Substitutions in a minibinder against a Mycena ubiquitin-related protein

The target is a ubiquitin-related protein from Mycena.

Target sequence: MSAASGEDVKPDVSKIHITVEFNGIQTTFLTKKNKPLFKVLNTFCEKIGVDRKTVKFNFEGVNIRGEETTAEELGIEDGDVIDGQIFQEGGCCLVI

Starting binder sequence: SYEEYLKNYGIYFVYEYDEEGEPDMYGIQYSKEGIKRLIKELGSAEAAVEIAYEYYKENMKKYGVSEKDLKKYKKILLKILKKLQ

Co-folded model of the target and the binder:
Amino acid sequence: MSAASGEDVKPDVSKIHITVEFNGIQTTFLTKKNKPLFKVLNTFCEKIGVDRKTVKFNFEGVNIRGEETTAEELGIEDGDVIDGQIFQEGGCCLVI
Amino acid sequence: SYEEYLKNYGIYFVYEYDEEGEPDMYGIQYSKEGIKRLIKELGSAEAAVEIAYEYYKENMKKYGVSEKDLKKYKKILLKILKKLQ
């Protein structure tokens, strides 16, 4: 019942493969290019067991900040890589 | 199985559902070290890609992923794995 409807034959917005990398771990996702990247990044953090708030993600050195920012908006193409780094907010041990 | 074999190298299939409960995002999680070990065991990045691709394909067909996307995945994996070796 479930998988037979819609997904197989439905024309989709273009999908691309995005690799997200953090701390030596990578995940290569197939996802729609008009999907908010925050959902992709949140899923990545959840699957690798890292608190999303502790990681800052960049594409070609540009920080991905907007909740509605998409791969299409950033010009991310099939096979591109998003890089994650520890986000330091600048308190005591967490202060810059 | 491919799943059992690849788990020894830290390679896992991952997926997520949309708000309607349908799978909308899928991928292979891996580490640089695990990939290097797999390549060394199999003798080439190409051999490693074949196994990872078959694993991805087997899982993705359950979710109706197009043949076009499957073929693209294989090319992308090869590029990535060659950078990691």
């Amino acid at each position: 019942m479930s998988a037979a409807s819609g997904e197989d034959v439905k024309p989709d917005v273009s999908k691309i493969h995005i690799t997200v990398e953090f701390n030596g771990i990578q995940t290569t996702f197939l996802t729609k290019k008009n999907k908010p990247l925050f959902k992709v990044l949140n899923t990545f953090c959840e699957k690798i067991g890292v608190d999303r708030k502790t990681v800052k993600f960049n594409f070609e050195g540009v920080n991905i900040r907007g909740e509605e920012t998409t791969a299409e908006e950033l010009g991310i193409e099939d096979g591109d890589v998003i890089d994650g780094q520890i986000f330091q907010e600048g308190g005591c041990c967490l202060v810059i | 199985s491919y799943e059992e074999y690849l788990k020894n190298y830290g390679i896992y299939f991952v997926y997520e559902y949309d708000e309607e409960g349908e799978p909308d995002m899928y991928g292979i999680q891996y580490s640089k070290e695990g990939i290097k070990r797999l390549i060394k065991e199999l003798g080439s990045a190409e051999a490693a890609v074949e196994i990872a691709y078959e694993y991805y394909k087997e899982n993705m067909k359950k979710y109706g992923v197009s043949e076009k996307d499957l073929k693209k995945y294989k090319k992308i994996l090869l590029k990535i794995l060659k950078k990691l070796q």

All structures and binding outcomes here are predictions from computed models of the target–binder complex, not measurements.

Trial 1 makes the binder substitution E16→K, and predicted binding is comparable to that of the starting design, which remains the baseline. On the binder's first strand, E16 rests against target T43, close to the like charge of target E46. Lysine keeps the T43 contact and forms a salt bridge with E46, but this more favorable charge pairing brings no evident gain.

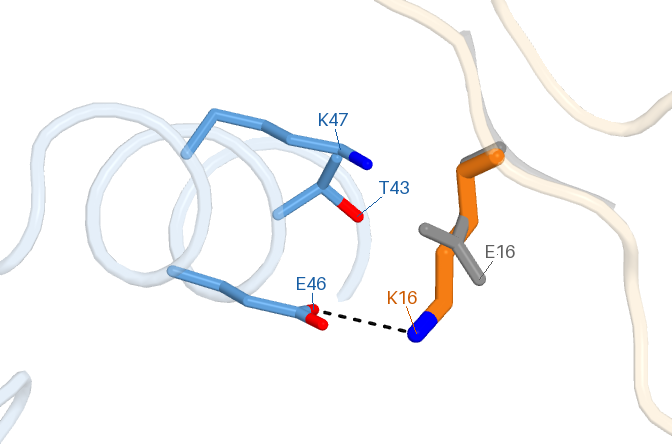
E16→K beside target T43, E46 and K47, with the old side chain in gray, the new one in orange and target residues in blue. Dashes in these pictures mark polar contacts in a single prediction; only those that persist from model to model count as bonds in the text.

Trial 2 tests M25→F, and of the two designs the baseline is the better predicted binder. M25, on the second strand, lies against target F29, T31, K35, V40 and T43. Phenylalanine keeps these contacts except for K35. A rigid ring may fit this patch less well than flexible methionine, and the substitution is dropped.

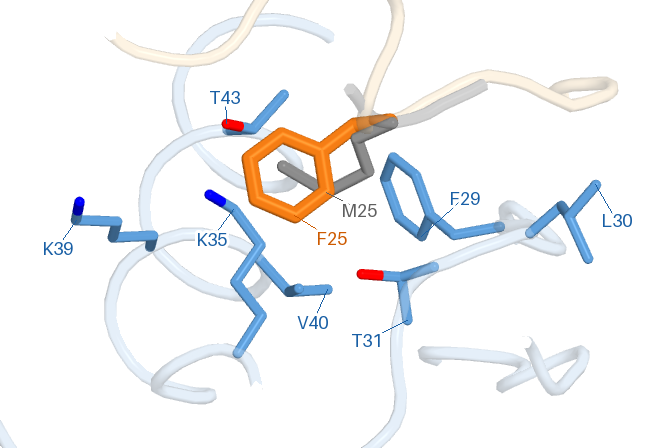
M25→F among target F29, T31, K35, V40 and T43.

Trial 3 combines Y15→D/M25→Y, and the binder's modeled hold on the target is far weaker. Y15, on the first strand, only grazes target K47 in the baseline. The variant cannot be placed reliably on the target, so its contacts are unknown. A second setback with a ring at position 25 is suggestive, although the new charge at 15 could also be responsible.

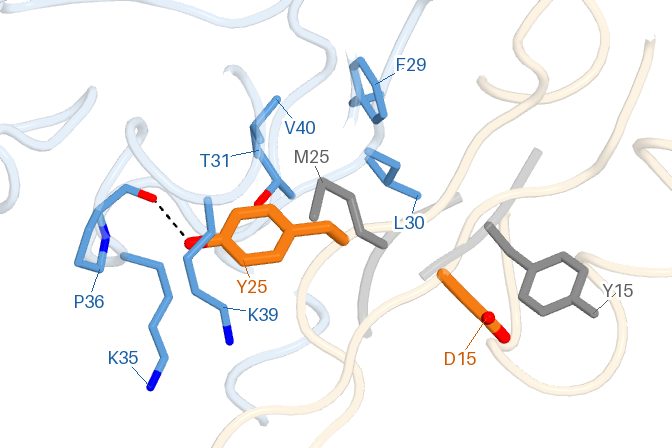
Y15→D/M25→Y with target F29, T31, K35 and V40.

Trial 4 puts Y56→H/Y73→M in place, and the binder is predicted to roughly match the baseline, which is retained. Y56, on the third helix, brushes target H17 and L30, while histidine makes no lasting contact. On the fourth helix, methionine packs against target H17 as Y73 does, suggesting that this contact does not require a ring.

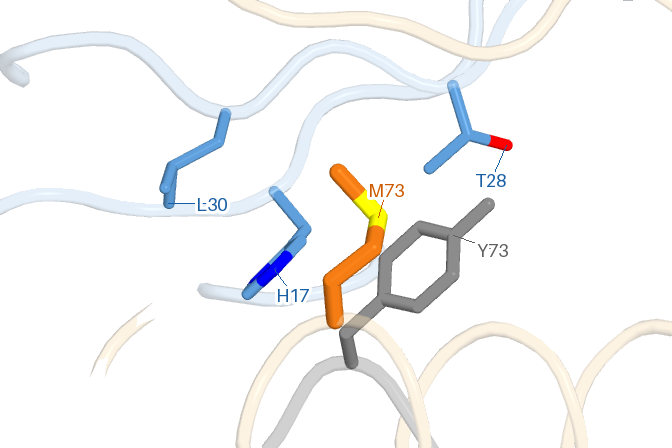
Y73→M near target H17, T28 and L30.

Trial 5 introduces I28→L, and the predicted result is an improvement. Either residue pairs the binder's second strand with target T28 through backbone hydrogen bonding. Elsewhere, binder D69 gains a backbone hydrogen bond to target H17. The unchanged local contact does not explain the gain, which may come from altered packing within the binder. This variant becomes the baseline.

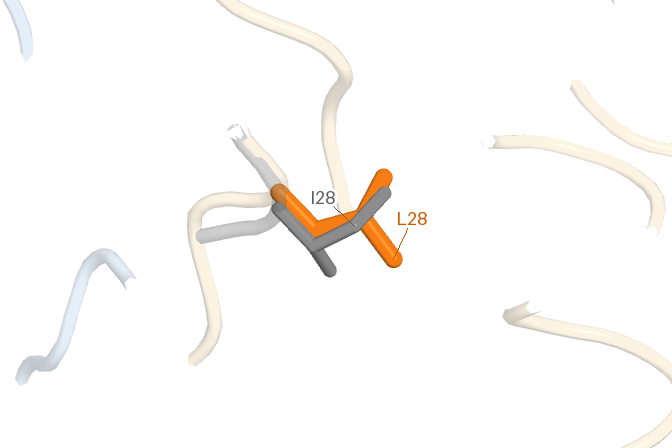
I28→L, with no target residue close enough to be drawn.

Trial 6 applies Q29→R/M60→R, and the target is engaged less well in the model than by the baseline. Q29, on the second strand, packs against target K47 and I48. Arginine touches target I25, T27 and I48 and hydrogen bonds to the K47 backbone. On the third helix, the faint contact of M60 with target L30 disappears, and binder D69 loses its bond to H17. These losses may outweigh the new contacts, and neither arginine is kept.

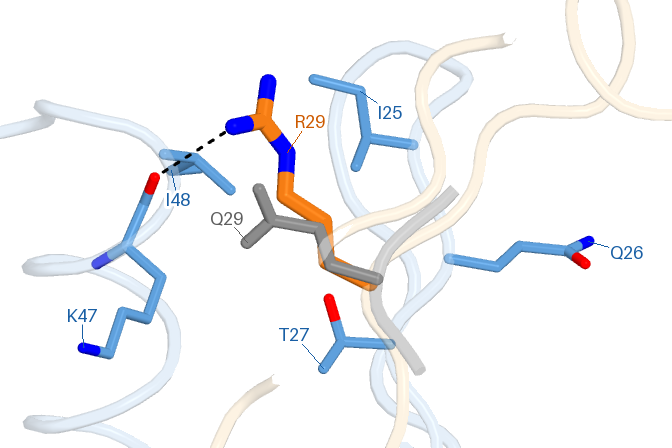
Q29→R among target I25, T27, K47 and I48.

Trial 7 makes D24→Y/K72→H, and binding is expected to be much poorer. On the second strand, position 24 trades a salt bridge with target K35 for packing on V40 and a hydrogen bond to T43. Neighboring binder M25 loses target K35 and V40 and picks up T27. On the fourth helix, position 72 keeps target H17 but loses its packing and salt bridge with D78. Lost charge pairing and a displaced M25 are both plausible causes.

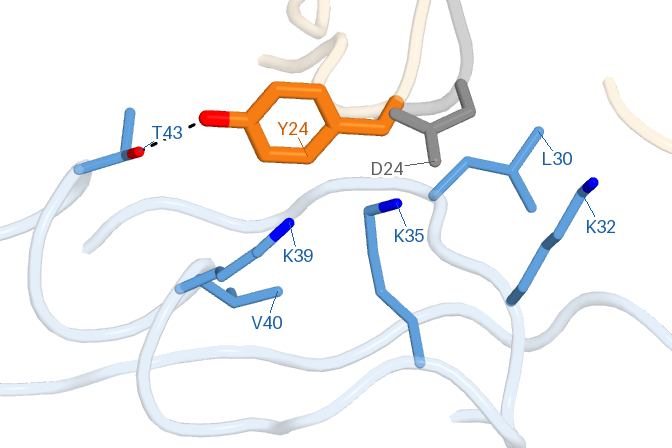
D24→Y near target K35, V40 and T43.

Trial 8 tests D18→S, and neither variant nor baseline is clearly the better predicted binder. D18 sits in a loop and only skims target K35 and K39, while serine makes no persistent contact. The acid appears to contribute little, and the baseline stands.

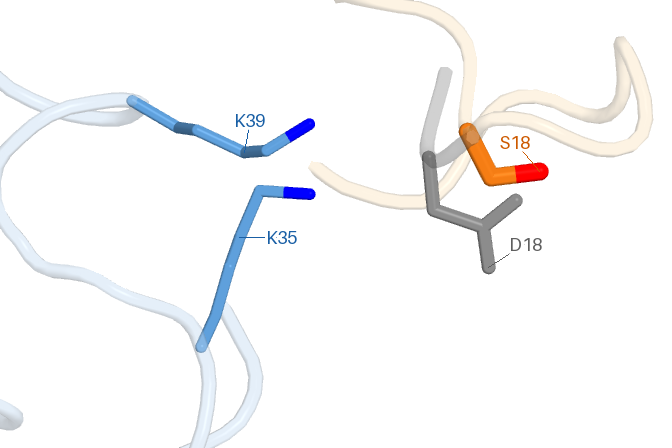
D18→S near target K35 and K39.

Trial 9 combines M25→I/K72→I, and the modeled hold on the target is stronger. Binder I25 keeps target F29, K35 and V40 while giving up T31 and T43. I72 packs against target H17 and D78 without the lysine's salt bridge, and binder Y15 gains a backbone hydrogen bond to target K47. Isoleucine favors strands and may suit the largely nonpolar patch facing position 25, but the two effects cannot be separated. The D78 salt bridge is evidently dispensable here. Both substitutions enter the baseline.

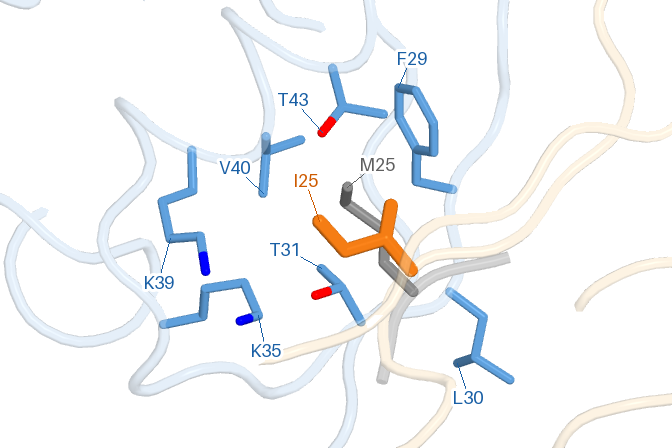
M25→I facing target F29, K35 and V40.

Trial 10 puts Y73→S/I76→T in place, and the binder is predicted to fall far short of the baseline. Y73 packs against target H17 and T28 and hydrogen bonds to the T28 backbone, whereas serine scarcely reaches H17. At 76, also on the fourth helix, threonine keeps target H17 and bonds to D78 but loses G79. Binder D69 loses its bond to H17 and its packing on target L30, and binder Y30 loses a hydrogen bond to target Q26. Smaller, polar side chains probably leave this helix poorly seated.

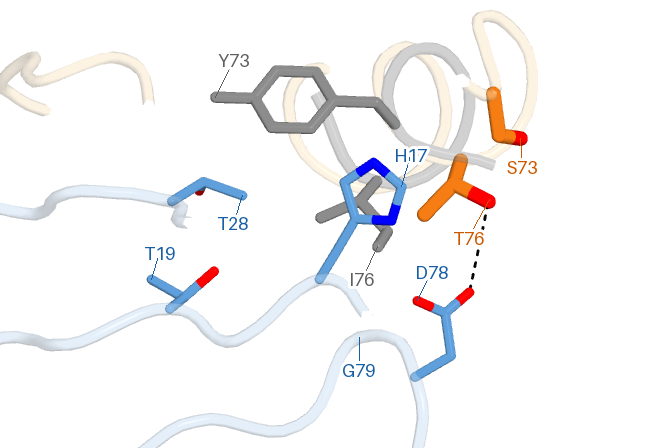
Y73→S/I76→T near target H17, T28, D78 and G79.

Trial 11 introduces Y12→R/Y30→L, and the computed result is improved binding. Y12, on the first strand, has no stable target contact, while arginine hydrogen bonds to the backbone of target K47. At 30, on the second strand, leucine keeps the backbone pairing with target Q26 but gives up tyrosine's packing on Q26 and hydrogen bonds to Q26 and T28. Binder Y73 loses its bond to the T28 backbone, but binder K32 now reaches target E21 and G24, and M60 packs against target L30. The new anchor, a better overall fit or both may account for the gain. The pair is carried forward.

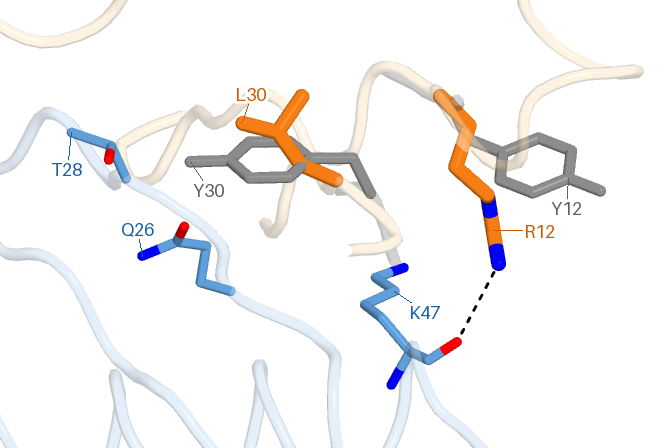
Y12→R/Y30→L with target Q26, T28 and K47.

Trial 12 applies L30→Y/Y73→H, and the target is predicted to be engaged far less well than by the baseline. The restored tyrosine packs against target Q26, and histidine keeps the contacts of Y73 with H17 and T28. Binder L28 regains backbone pairing with T28. However, binder D24 loses a backbone hydrogen bond to target T31, M60 loses target L30, and I76 loses D78. The harm may therefore lie in shifts away from the substituted positions.

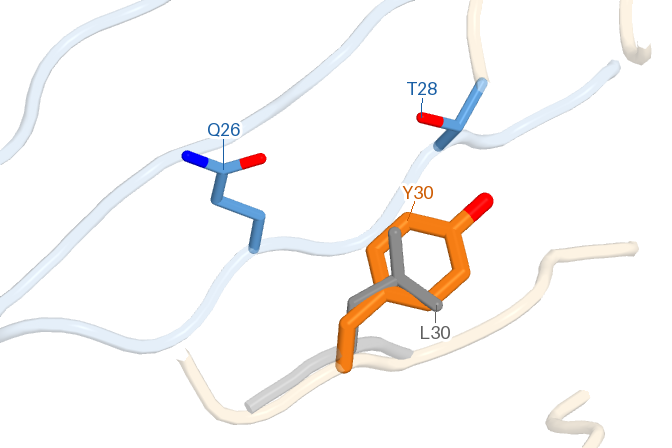
L30→Y beside target Q26 and T28.

Trial 13 makes Y73→R/L84→F, and predicted binding is much poorer. In the baseline, Y73 lies against target H17 and T28, while L84, at the end of the same helix, hardly meets Q26. The variant yields no dependable binding geometry. Arginine may be ill suited to packing against H17, but the added bulk at 84 cannot be excluded as the cause.

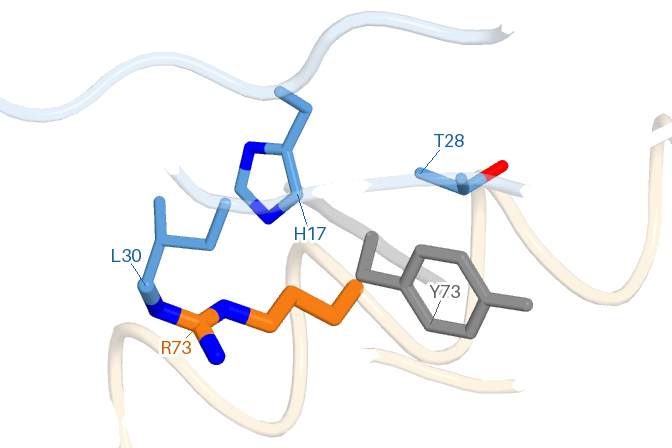
Y73→R near target H17, T28 and L30.

Trial 14 tests Y26→V, and of the two designs the baseline is expected to bind better. Valine preserves the second strand's backbone pairing with target L30 but not tyrosine's packing against it. Binder V65 also loses target L30, and K32 loses its packing and salt bridge with target E21, although L28 regains its pairing with T28. The larger side chain probably helps complete a nonpolar cluster around target L30, and Y26 stays.

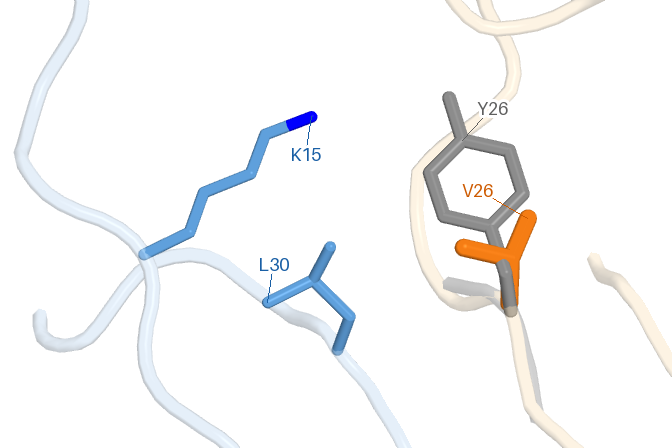
Y26→V near target K15 and L30.

Trial 15 combines Y17→K/Y73→H, and the modeled hold on the target is essentially unchanged, leaving the baseline as it is. Y17, on the first strand, makes no regular target contact, whereas lysine forms a backbone hydrogen bond to target K39. H73 keeps target T28 but loses H17. Binder D24 gains a salt bridge with K39, K32 reaches Q26 and L28 pairs with T28, while M60 loses target L30 and I76 loses D78. These changes may offset one another. Histidine at 73 is thus tolerated in this combination, unlike in trial 12.

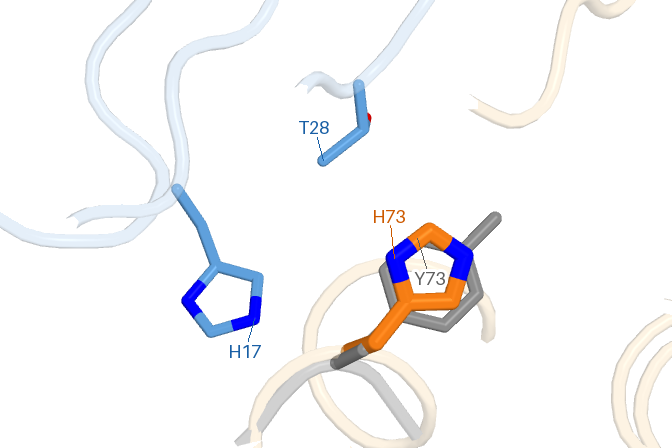
Y73→H beside target H17 and T28.

Trial 16 puts Y17→K/L30→Y in place, and the binder is predicted to underperform the baseline. K17 makes no sustained target contact this time. Y30 recovers its packing on target Q26 and hydrogen bonds to Q26 and T28, and binder L28 and Y73 both bond to the T28 backbone. Yet binder K32 loses its packing on target E21, and M60 loses target L30. Both pairs containing L30→Y fare worse, while their partner substitutions are neutral together, which suggests that leucine suits position 30 better despite making fewer contacts.

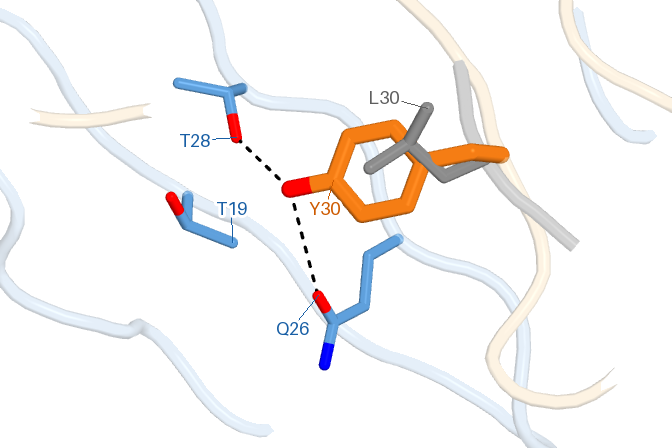
L30→Y with target T19, Q26 and T28.

The best design overall is the trial 11 variant, carrying Y12→R/M25→I/I28→L/Y30→L/K72→I. It is predicted to bind far better than the starting design, and its interface is modeled with confidence.

Final binder sequence: SYEEYLKNYGIRFVYEYDEEGEPDIYGLQLSKEGIKRLIKELGSAEAAVEIAYEYYKENMKKYGVSEKDLKIYKKILLKILKKLQ

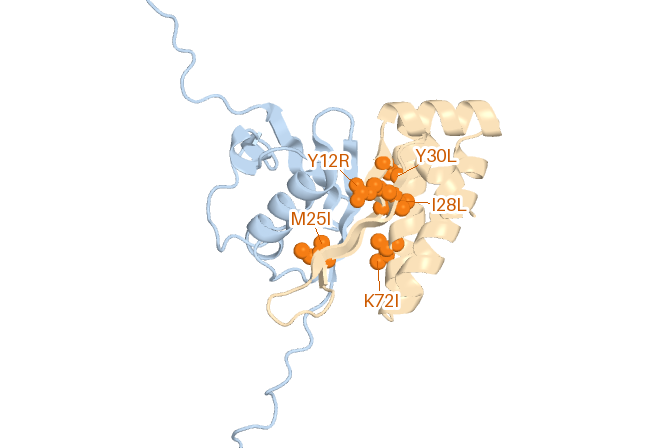
The whole final complex, with the target in pale blue, the binder in pale orange and side chains that differ from the start as orange spheres.

The predictions favor a binder whose second strand pairs with the target's strand from Q26 to L30 through the backbone. Along that binder strand, they favor aspartate at 24 opposite target K35, an aliphatic residue at 25 against target F29 and V40, tyrosine at 26 over target L30, and leucine at 28 and 30. Binder R12 reaches the backbone of target K47, K32 pairs with target E21, and M60, V65 and D69 surround target L30. Around target H17, the models favor substantial, uncharged side chains at binder positions 72, 73 and 76, with some latitude at 73.

The predictions disfavor a ring at binder position 25 and valine at 26. On the evidence of paired substitutions only, they also disfavor tyrosine at 24 or 30, arginines at 29 and 60, small polar residues at 73 and 76, and arginine at 73. Added salt bridges and hydrogen bonds do not reliably improve predicted binding, and the fit of the whole interface appears to matter more.